# Side-chain recognition at the eukaryotic translation initiation factor 3 110 kDa subunit

The target was the protein annotated as eukaryotic translation initiation factor 3 110 kDa subunit from Vibrio, possibly a single domain of it.

Target sequence: MARARLISDEEVLSAISKLRDSETTISESNLLKEIGKGSPYTIKKIIKDLLETERLKFSDYEKLGKTIKILNREYFESHKYQIQAKIEEEVYADAQSAAHSRIREEVQNEFEQREKTIRSEYESKLESMQKDNQIRDLEKDLAFANEKVALLKEIIQSTRT

Starting minibinder sequence: SDDDEAAAKEQRFLIGDARENLDEARRLLKAGPPKDPKEAERYRRRVTIAIAFGADSALDVINDPKAKPATKQKAFNLGVQFAPAYNELQGQ

Folding the sequences together gives this model.
């Protein structure tokens, strides 16, 4: 039913030590890469337990240290409006891009309809020309048949003589 | 729909994690610290852990270039609530 836990506390602590020794940022993503198994959720749960039992200090987990600094009263207040402004800027850019795409699609559809109309007119003209050629071919066949009849009439007349 | 769907799933998970940690932090703050100094120290660690991980998850979404603006707004609305919680803890 429930799966056995794939990662031990010791594996997480060892990975933290290796990342620190290589001066790599200690984060769930980098720990997952170093351990090569498990999930970010599982790693987070282990880290929370290690922090609660003081087997790991906040100073040993750089990413959370940076987050706590941002949460410091005056520092966070100065940044929250910048974050909100950036989000609002992205909303505007998305709306502008969507409007641009609709205009581009409309222009493309107009060109496609014009092309379809021109093609239909050209095809009708070509069909008419083909029918004219068929008529000319039939007229040639008729002329040839009339010549054959005239020749046969000459043969018949020459043998009566 | 491969990388984009995976990113969206991760973002939903992070927002859920932020909400869960905010609820935990608020529950602990409402209850207040126990009288025993050793248990009070453990209490402060638990509140700090919830606040740190919750805020971190919200910031991960806010800073994710693949996150849509509506998703970033949800994460922002949760994220800003961790600062007052942290201030309340520091005031104890």
């Amino acid at each position: 039913m429930a799966r056995a836990r794939l990662i031990s506390d010791e594996e997480v602590l060892s990975a933290i030590s290796k990342l620190r020794d290589s001066e790599t940022t200690i984060s769930e993503s980098n720990l997952l890469k170093e351990i090569g198994k498990g999930s970010p959720y599982t790693i987070k749960k282990i880290i929370k337990d290690l922090l609660e039992t003081e087997r790991l200090k906040f100073s040993d987990y750089e990413k959370l240290g940076k987050t706590i600094k941002i949460l410091n009263r005056e520092y966070f207040e100065s940044h929250k409006y910048q974050i909100q402004a950036k989000i609002e800027e992205e909303v505007y850019a998305d709306a502008q891009s969507a409007a641009h795409s609709r205009i581009r699609e409309e222009v493309q559809n107009e060109f496609e309809q014009r092309e379809k109309t021109i093609r239909s007119e050209y095809e009708s003209k070509l069909e008419s020309m083909q029918k004219d050629n068929q008529i000319r071919d039939l007229e040639k066949d008729l002329a040839f048949a009339n010549e054959k009849v005239a020749l046969l009439k000459e043969i018949i007349q020459s043998t009566r003589t | 729909s491969d990388d984009d769907e995976a990113a969206a799933k991760e973002q939903r998970f992070l927002i859920g994690d932020a909400r869960e940690n905010l609820d935990e932090a608020r529950r602990l703050l409402k209850a207040g610290p126990p009288k025993d100094p050793k248990e009070a120290e453990r209490y402060r660690r638990r509140v700090t852990i919830a606040i740190a991980f919750g805020a971190d998850s919200a910031l991960d979404v806010i800073n994710d270039p693949k996150a849509k603006p509506a998703t970033k707004q949800k994460a922002f609305n949760l994220g800003v609530q961790f600062a007052p919680a942290y201030n309340e803890l520091q005031g104890q």

All structures and binding effects described here were computed, and only experiments could confirm them.

## Trial 1

The starting design, as the first incumbent, received two mutations in helix 2: T to F at position 48 and D to Q at position 60. Binder T48 had rested against target F58, and D60 had formed a salt bridge with target K63.

The modelled interface deteriorated. The new ring reached target I68 as well as F58, but the neutral glutamine only grazed K63. The lost charge pair may have outweighed the extra hydrophobic contact, although neither mutation was tested alone.

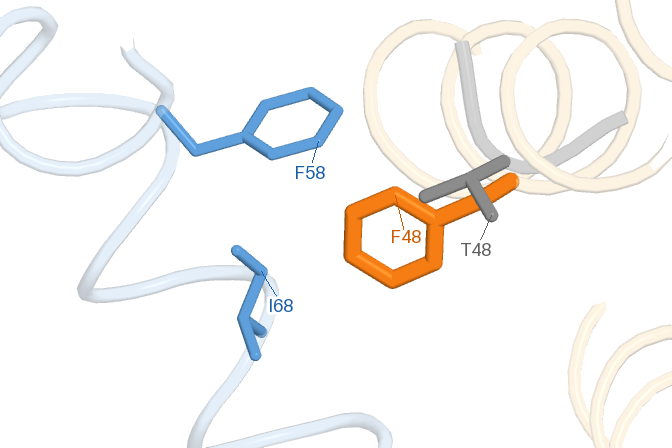
T to F at binder position 48 beside target F58 and I68, with the old side chain gray, the new one orange and target residues blue. Dashes in these pictures mark polar contacts in a single prediction; only those that persist from model to model count as bonds in the text.

## Trial 2

Helix 3 of the binder was changed from F to L at position 76 and from F to Q at position 82. The first ring had lain across target K80, I83, Q84 and I87, and the second against target L71.

This variant was a poorer predicted binder. Leucine kept the target's I83 and I87 but fell short of K80 and Q84, while glutamine hardly met L71. Both mutations reduced nonpolar coverage, a plausible cause of the decline.

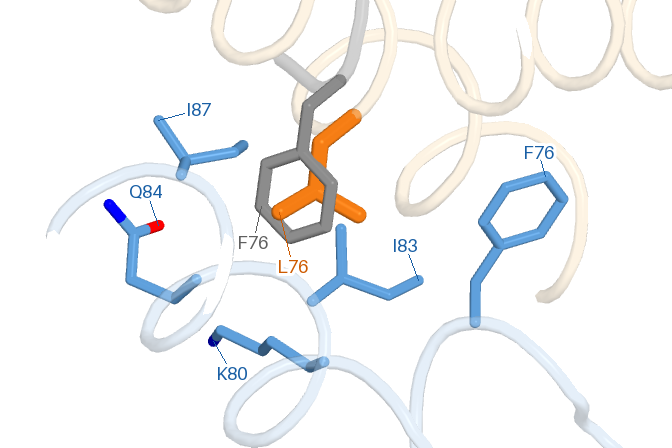
F to L at binder position 76, with target F76, K80, I83, Q84 and I87.

## Trial 3

A to V at position 55, in helix 2, was paired with F to G at position 76. Binder A55 had only brushed target T67 and L71, whereas binder F76 covered the patch around target I83 and I87.

Again the modelled interface deteriorated. Valine settled against T67 and L71, but glycine made no lasting contact, and binder K72 lost its packing against target I87 and E90. Removing the ring probably left the patch uncovered, and glycine also tends to destabilize helices.

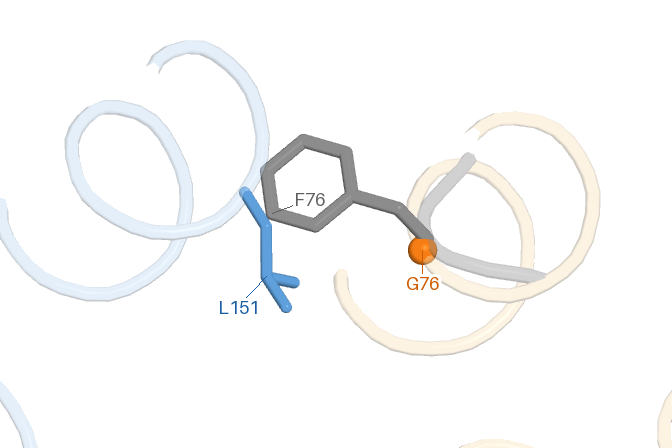
F to G at binder position 76, with the old binder overlaid on the new pose and target L151 drawn.

## Trial 4

Here A to V at position 55 was made alone, replacing the methyl group that lay at the edge of target T67 and L71.

The result was a poorer predicted binder than the incumbent. Valine engaged both residues, but binder F82 lost target L71 and binder Y86 lost target I68. The branched side chain may have displaced useful neighbors. The preceding decline therefore could not be assigned to glycine alone.

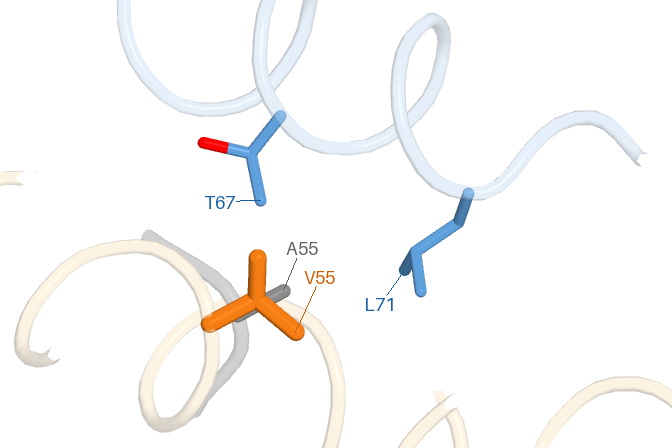
A to V at binder position 55, with target T67 and L71.

## Trial 5

The mutation was I to L at position 49 in helix 2, where the isoleucine sat among target K48, L51, E52 and F58.

Despite the similarity of these side chains, the modelled interface deteriorated. Leucine let go of K48, and binder R42 and R46 lost their salt bridges to target E52, although binder E24 gained one to K48. The different branching probably altered how the helix was seated.

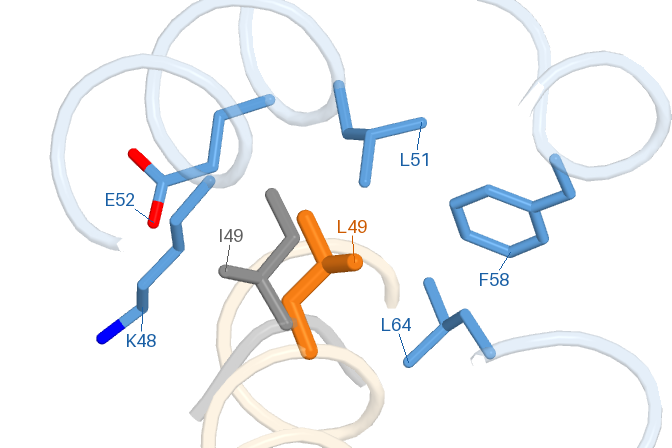
I to L at binder position 49, with target K48, L51, E52, F58 and L64.

## Trial 6

Helix 2 took I to F at position 51 and L to V at position 59. Both original residues were peripheral, I51 skimming target L71 and L59 skimming target T67 and I70.

The pair made a far poorer predicted binder. Phenylalanine remained marginal to L71 and valine met I70, while binder A52 lost target I68 and binder D56 lost target L64. These modest shifts did not explain so large a decline; disturbed packing within the binder was one possibility.

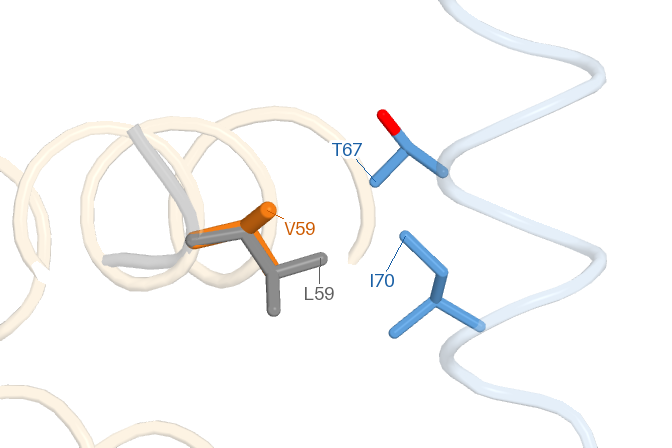
L to V at binder position 59, with target T67 and I70.

## Trial 7

F to T at position 53 replaced a helix 2 ring that had been surrounded by target K44, I47, K48, L51 and L64.

The modelled interface improved, and this design became the incumbent. Threonine made only glancing contact with K48 and L64. In helix 1, however, binder E10, L14 and D17 gained contact with target P40, K44 and Y41, respectively, although salt bridges from D17 to target K44 and from binder R42 to target E52 disappeared. The bulky ring may have prevented a better overall fit.

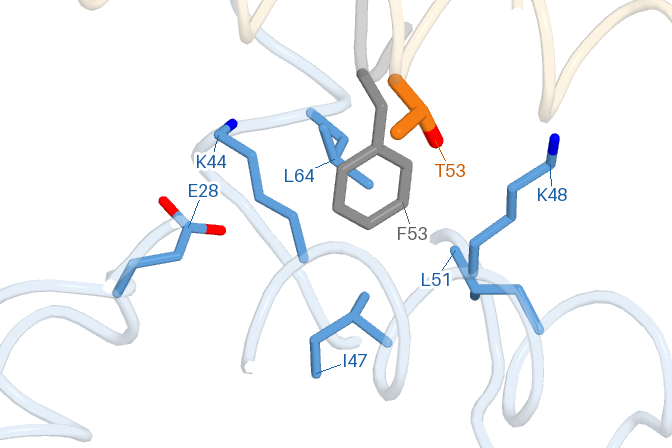
F to T at binder position 53, with target E28, K44, I47, K48, L51 and L64.

## Trial 8

The new incumbent, carrying T53, received N to Q at position 21 in helix 1 and A to M at position 52 in helix 2. Binder N21 had hydrogen-bonded to target K48, and A52 had nestled against target F58 and I68.

A poorer predicted binder resulted. Glutamine touched K48 without the hydrogen bond, and methionine extended to target L71. Helix 1 lost its recently acquired contacts with target P40 and Y41, suggesting that one or both longer side chains had shifted the fit.

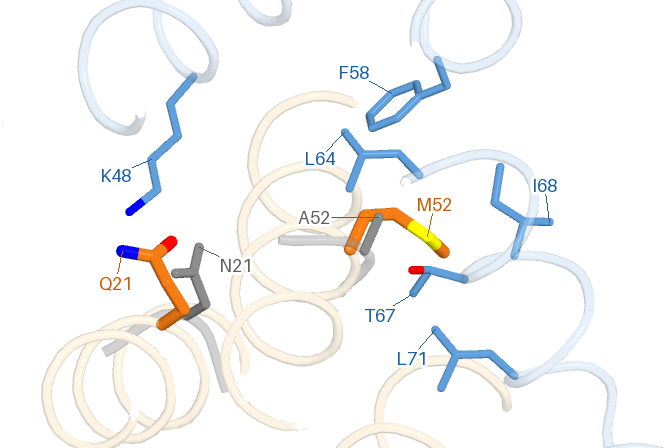
A to M at binder position 52 and N to Q at position 21, with target K48, F58, L64, T67, I68 and L71.

## Trial 9

F to I at position 82 and N to D at position 87 altered the end of helix 3. Binder F82 had leaned on target L71, and N87 on target R73.

With these mutations the modelled interface deteriorated. Isoleucine scarcely reached L71, and aspartate stayed beside R73 without forming a salt bridge. The new charge apparently offered nothing to offset the lost aromatic contact.

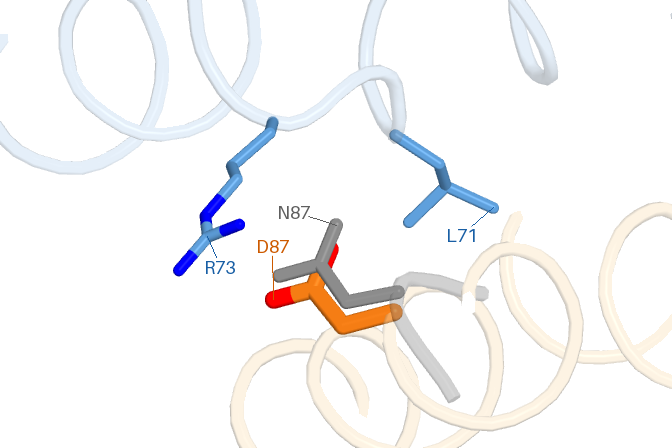
N to D at binder position 87, with target L71 and R73.

## Trial 10

D to E at position 56 lengthened an acidic side chain in helix 2. In the incumbent, this aspartate formed salt bridges with target K44 and K63, hydrogen-bonded to T67 and touched L64, while lying near the like-charged E28.

The longer residue gave a poorer predicted binder. Glutamate kept K63 and L64 and stayed near E28, but lost K44 and T67. Helix 1 also gave up contacts with target P40, Y41 and K44. The site seemed to depend on the reach of the carboxylate as well as its charge.

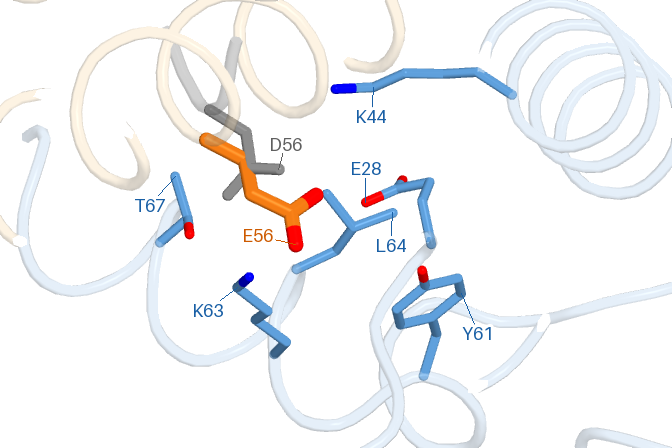
D to E at binder position 56, with target E28, K44, Y61, K63, L64 and T67.

## Trial 11

N to D at position 21 was combined with D to W at position 56. The asparagine had been hydrogen-bonded to target K48, and the aspartate had linked target K44, K63 and T67.

The modelled interface deteriorated sharply. Binder D21 gained salt bridges with K44 and K48, and tryptophan lay against target E28, Y61, K63 and L64, but the polar bonds at position 56 were gone. Their loss was a likely contributor, consistent with the glutamate result, though the effect of D21 was not isolated.

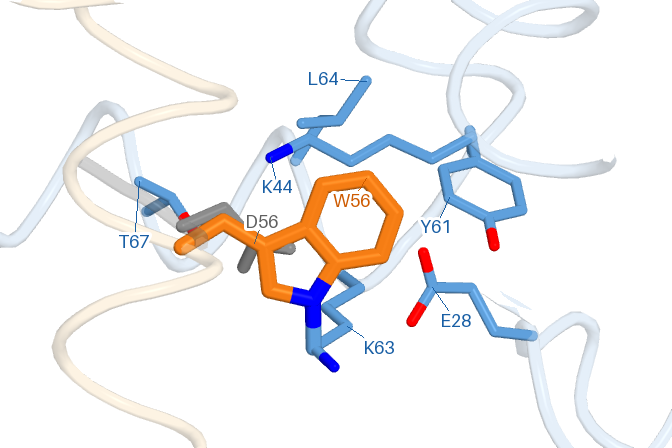
D to W at binder position 56, with target E28, K44, Y61, K63, L64 and T67.

## Trial 12

The mutations were F to E at position 82 and Y to F at position 86. Both helix 3 rings had contacted target L71, and the tyrosine also reached target I68.

The design was a poorer predicted binder than the incumbent. Glutamate found no stable partner, and binder F86 retained L71 but lost I68. A charged group probably suited this hydrophobic patch badly; the contribution of the tyrosine hydroxyl remained uncertain.

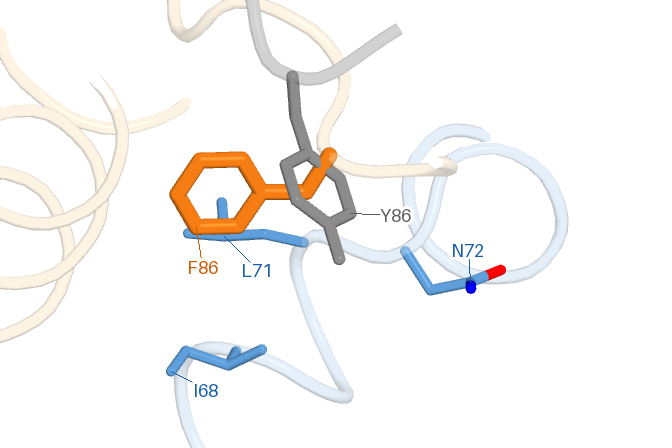
Y to F at binder position 86, with target I68, L71 and N72.

## Trial 13

T to D at position 48 accompanied Q to N at position 73 in helix 3. Binder T48 had adjoined target F58, while Q73 hydrogen-bonded to target Q84 and touched I87.

A far poorer predicted binder emerged. Aspartate remained against F58, and the shorter asparagine kept I87 but lost the bond to Q84. Placing a carboxylate against an aromatic ring may have carried a desolvation cost on top of the missing hydrogen bond.

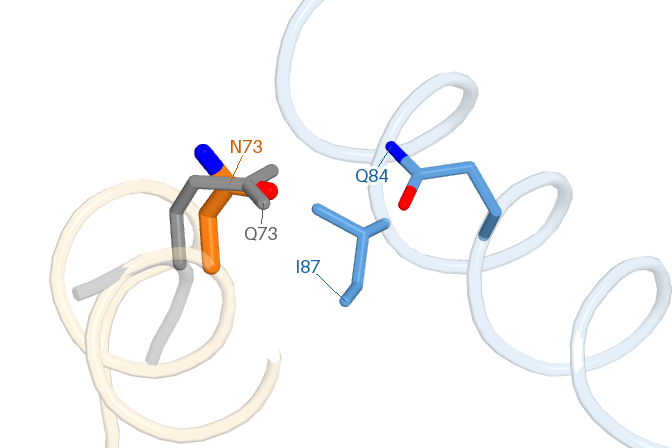
Q to N at binder position 73, with target Q84 and I87.

## Trial 14

S to T at position 57 in helix 2 was made together with N to F at position 87. The serine had touched target K44, and the asparagine target R73.

The modelled interface improved, and the incumbent now carried T53, T57 and F87. Binder T57 added a hydrogen bond to K44, while F87 lay against both R73 and target F76. The ring may have helped by covering more nonpolar surface, and threonine by holding its hydroxyl in place. Neither could be credited separately.

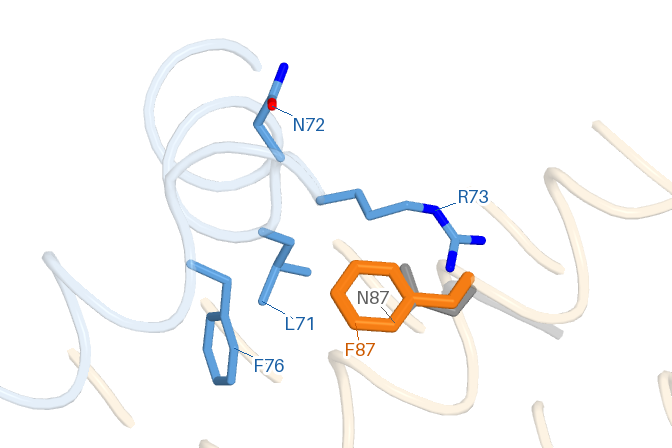
N to F at binder position 87, with target L71, N72, R73 and F76.

## Trial 15

This incumbent received F to L at position 82 and Y to D at position 86, replacing the rings that together covered target I68 and L71.

The modelled interface deteriorated greatly. Leucine held no persistent contact, and aspartate only brushed target L71, N72 and R73. Binder A52 and T53 also lost target F58 and L64, respectively. Stripping both rings from the patch probably loosened the adjoining interface.

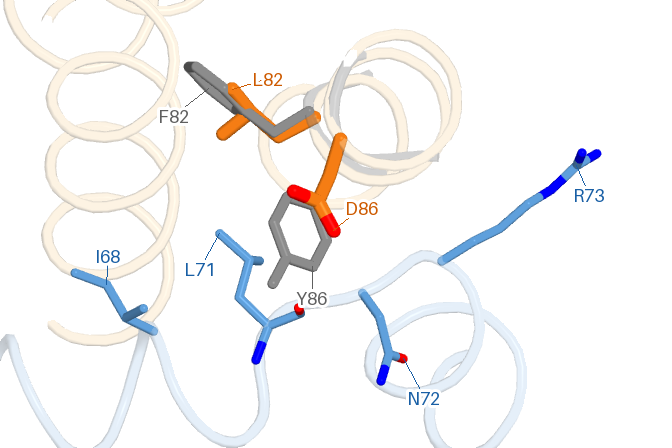
Y to D at binder position 86 and F to L at position 82, with target I68, L71, N72 and R73.

## What the target favored

The best design came from trial 14 and was a better predicted binder than the start, with a confidently modelled interface. It carried F to T at position 53, S to T at position 57 and N to F at position 87.

Final sequence: SDDDEAAAKEQRFLIGDARENLDEARRLLKAGPPKDPKEAERYRRRVTIAIATGADTALDVINDPKAKPATKQKAFNLGVQFAPAYFELQGQ

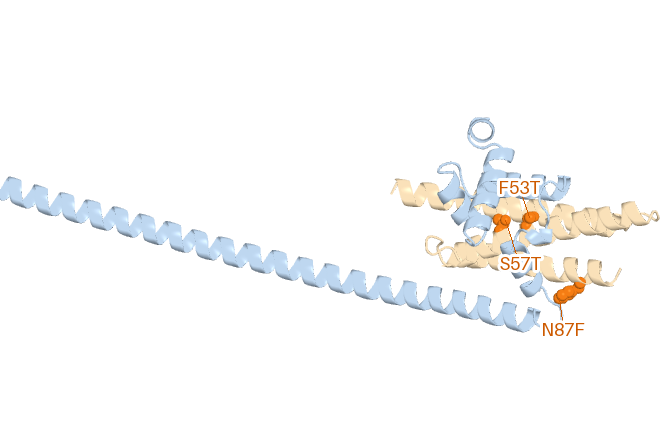
The whole final complex, with the target pale blue, the binder pale orange and side chains that differ from the start shown as orange spheres.

Along helix 3, the predictions favored aromatic side chains: binder F76 over target I83 and I87, binder F82 and Y86 over the I68 and L71 patch, and binder F87 beside target R73 and F76. Binder Q73 supplied a hydrogen bond to target Q84. Most evidence here came from paired mutations, so it supported the pattern more firmly than any single choice.

In helix 2, the predictions favored compact, well-placed residues: isoleucine at 49 against target L51 and E52, alanine at 55, threonine at 53, and aspartate at 56 between target K44, K63 and T67. The best design also kept A52 against target F58 and I68, and used T57 and D60 to engage the same lysine cluster. Helix 1 covered target P40 and Y41 and offered polar partners to K45 and K48.

The predictions argued against added bulk in the middle of helix 2, replacing the helix 3 rings with smaller residues, and placing acids beside target F58 or L71. Contacts gained by one side chain were a poor guide when its neighbors lost theirs.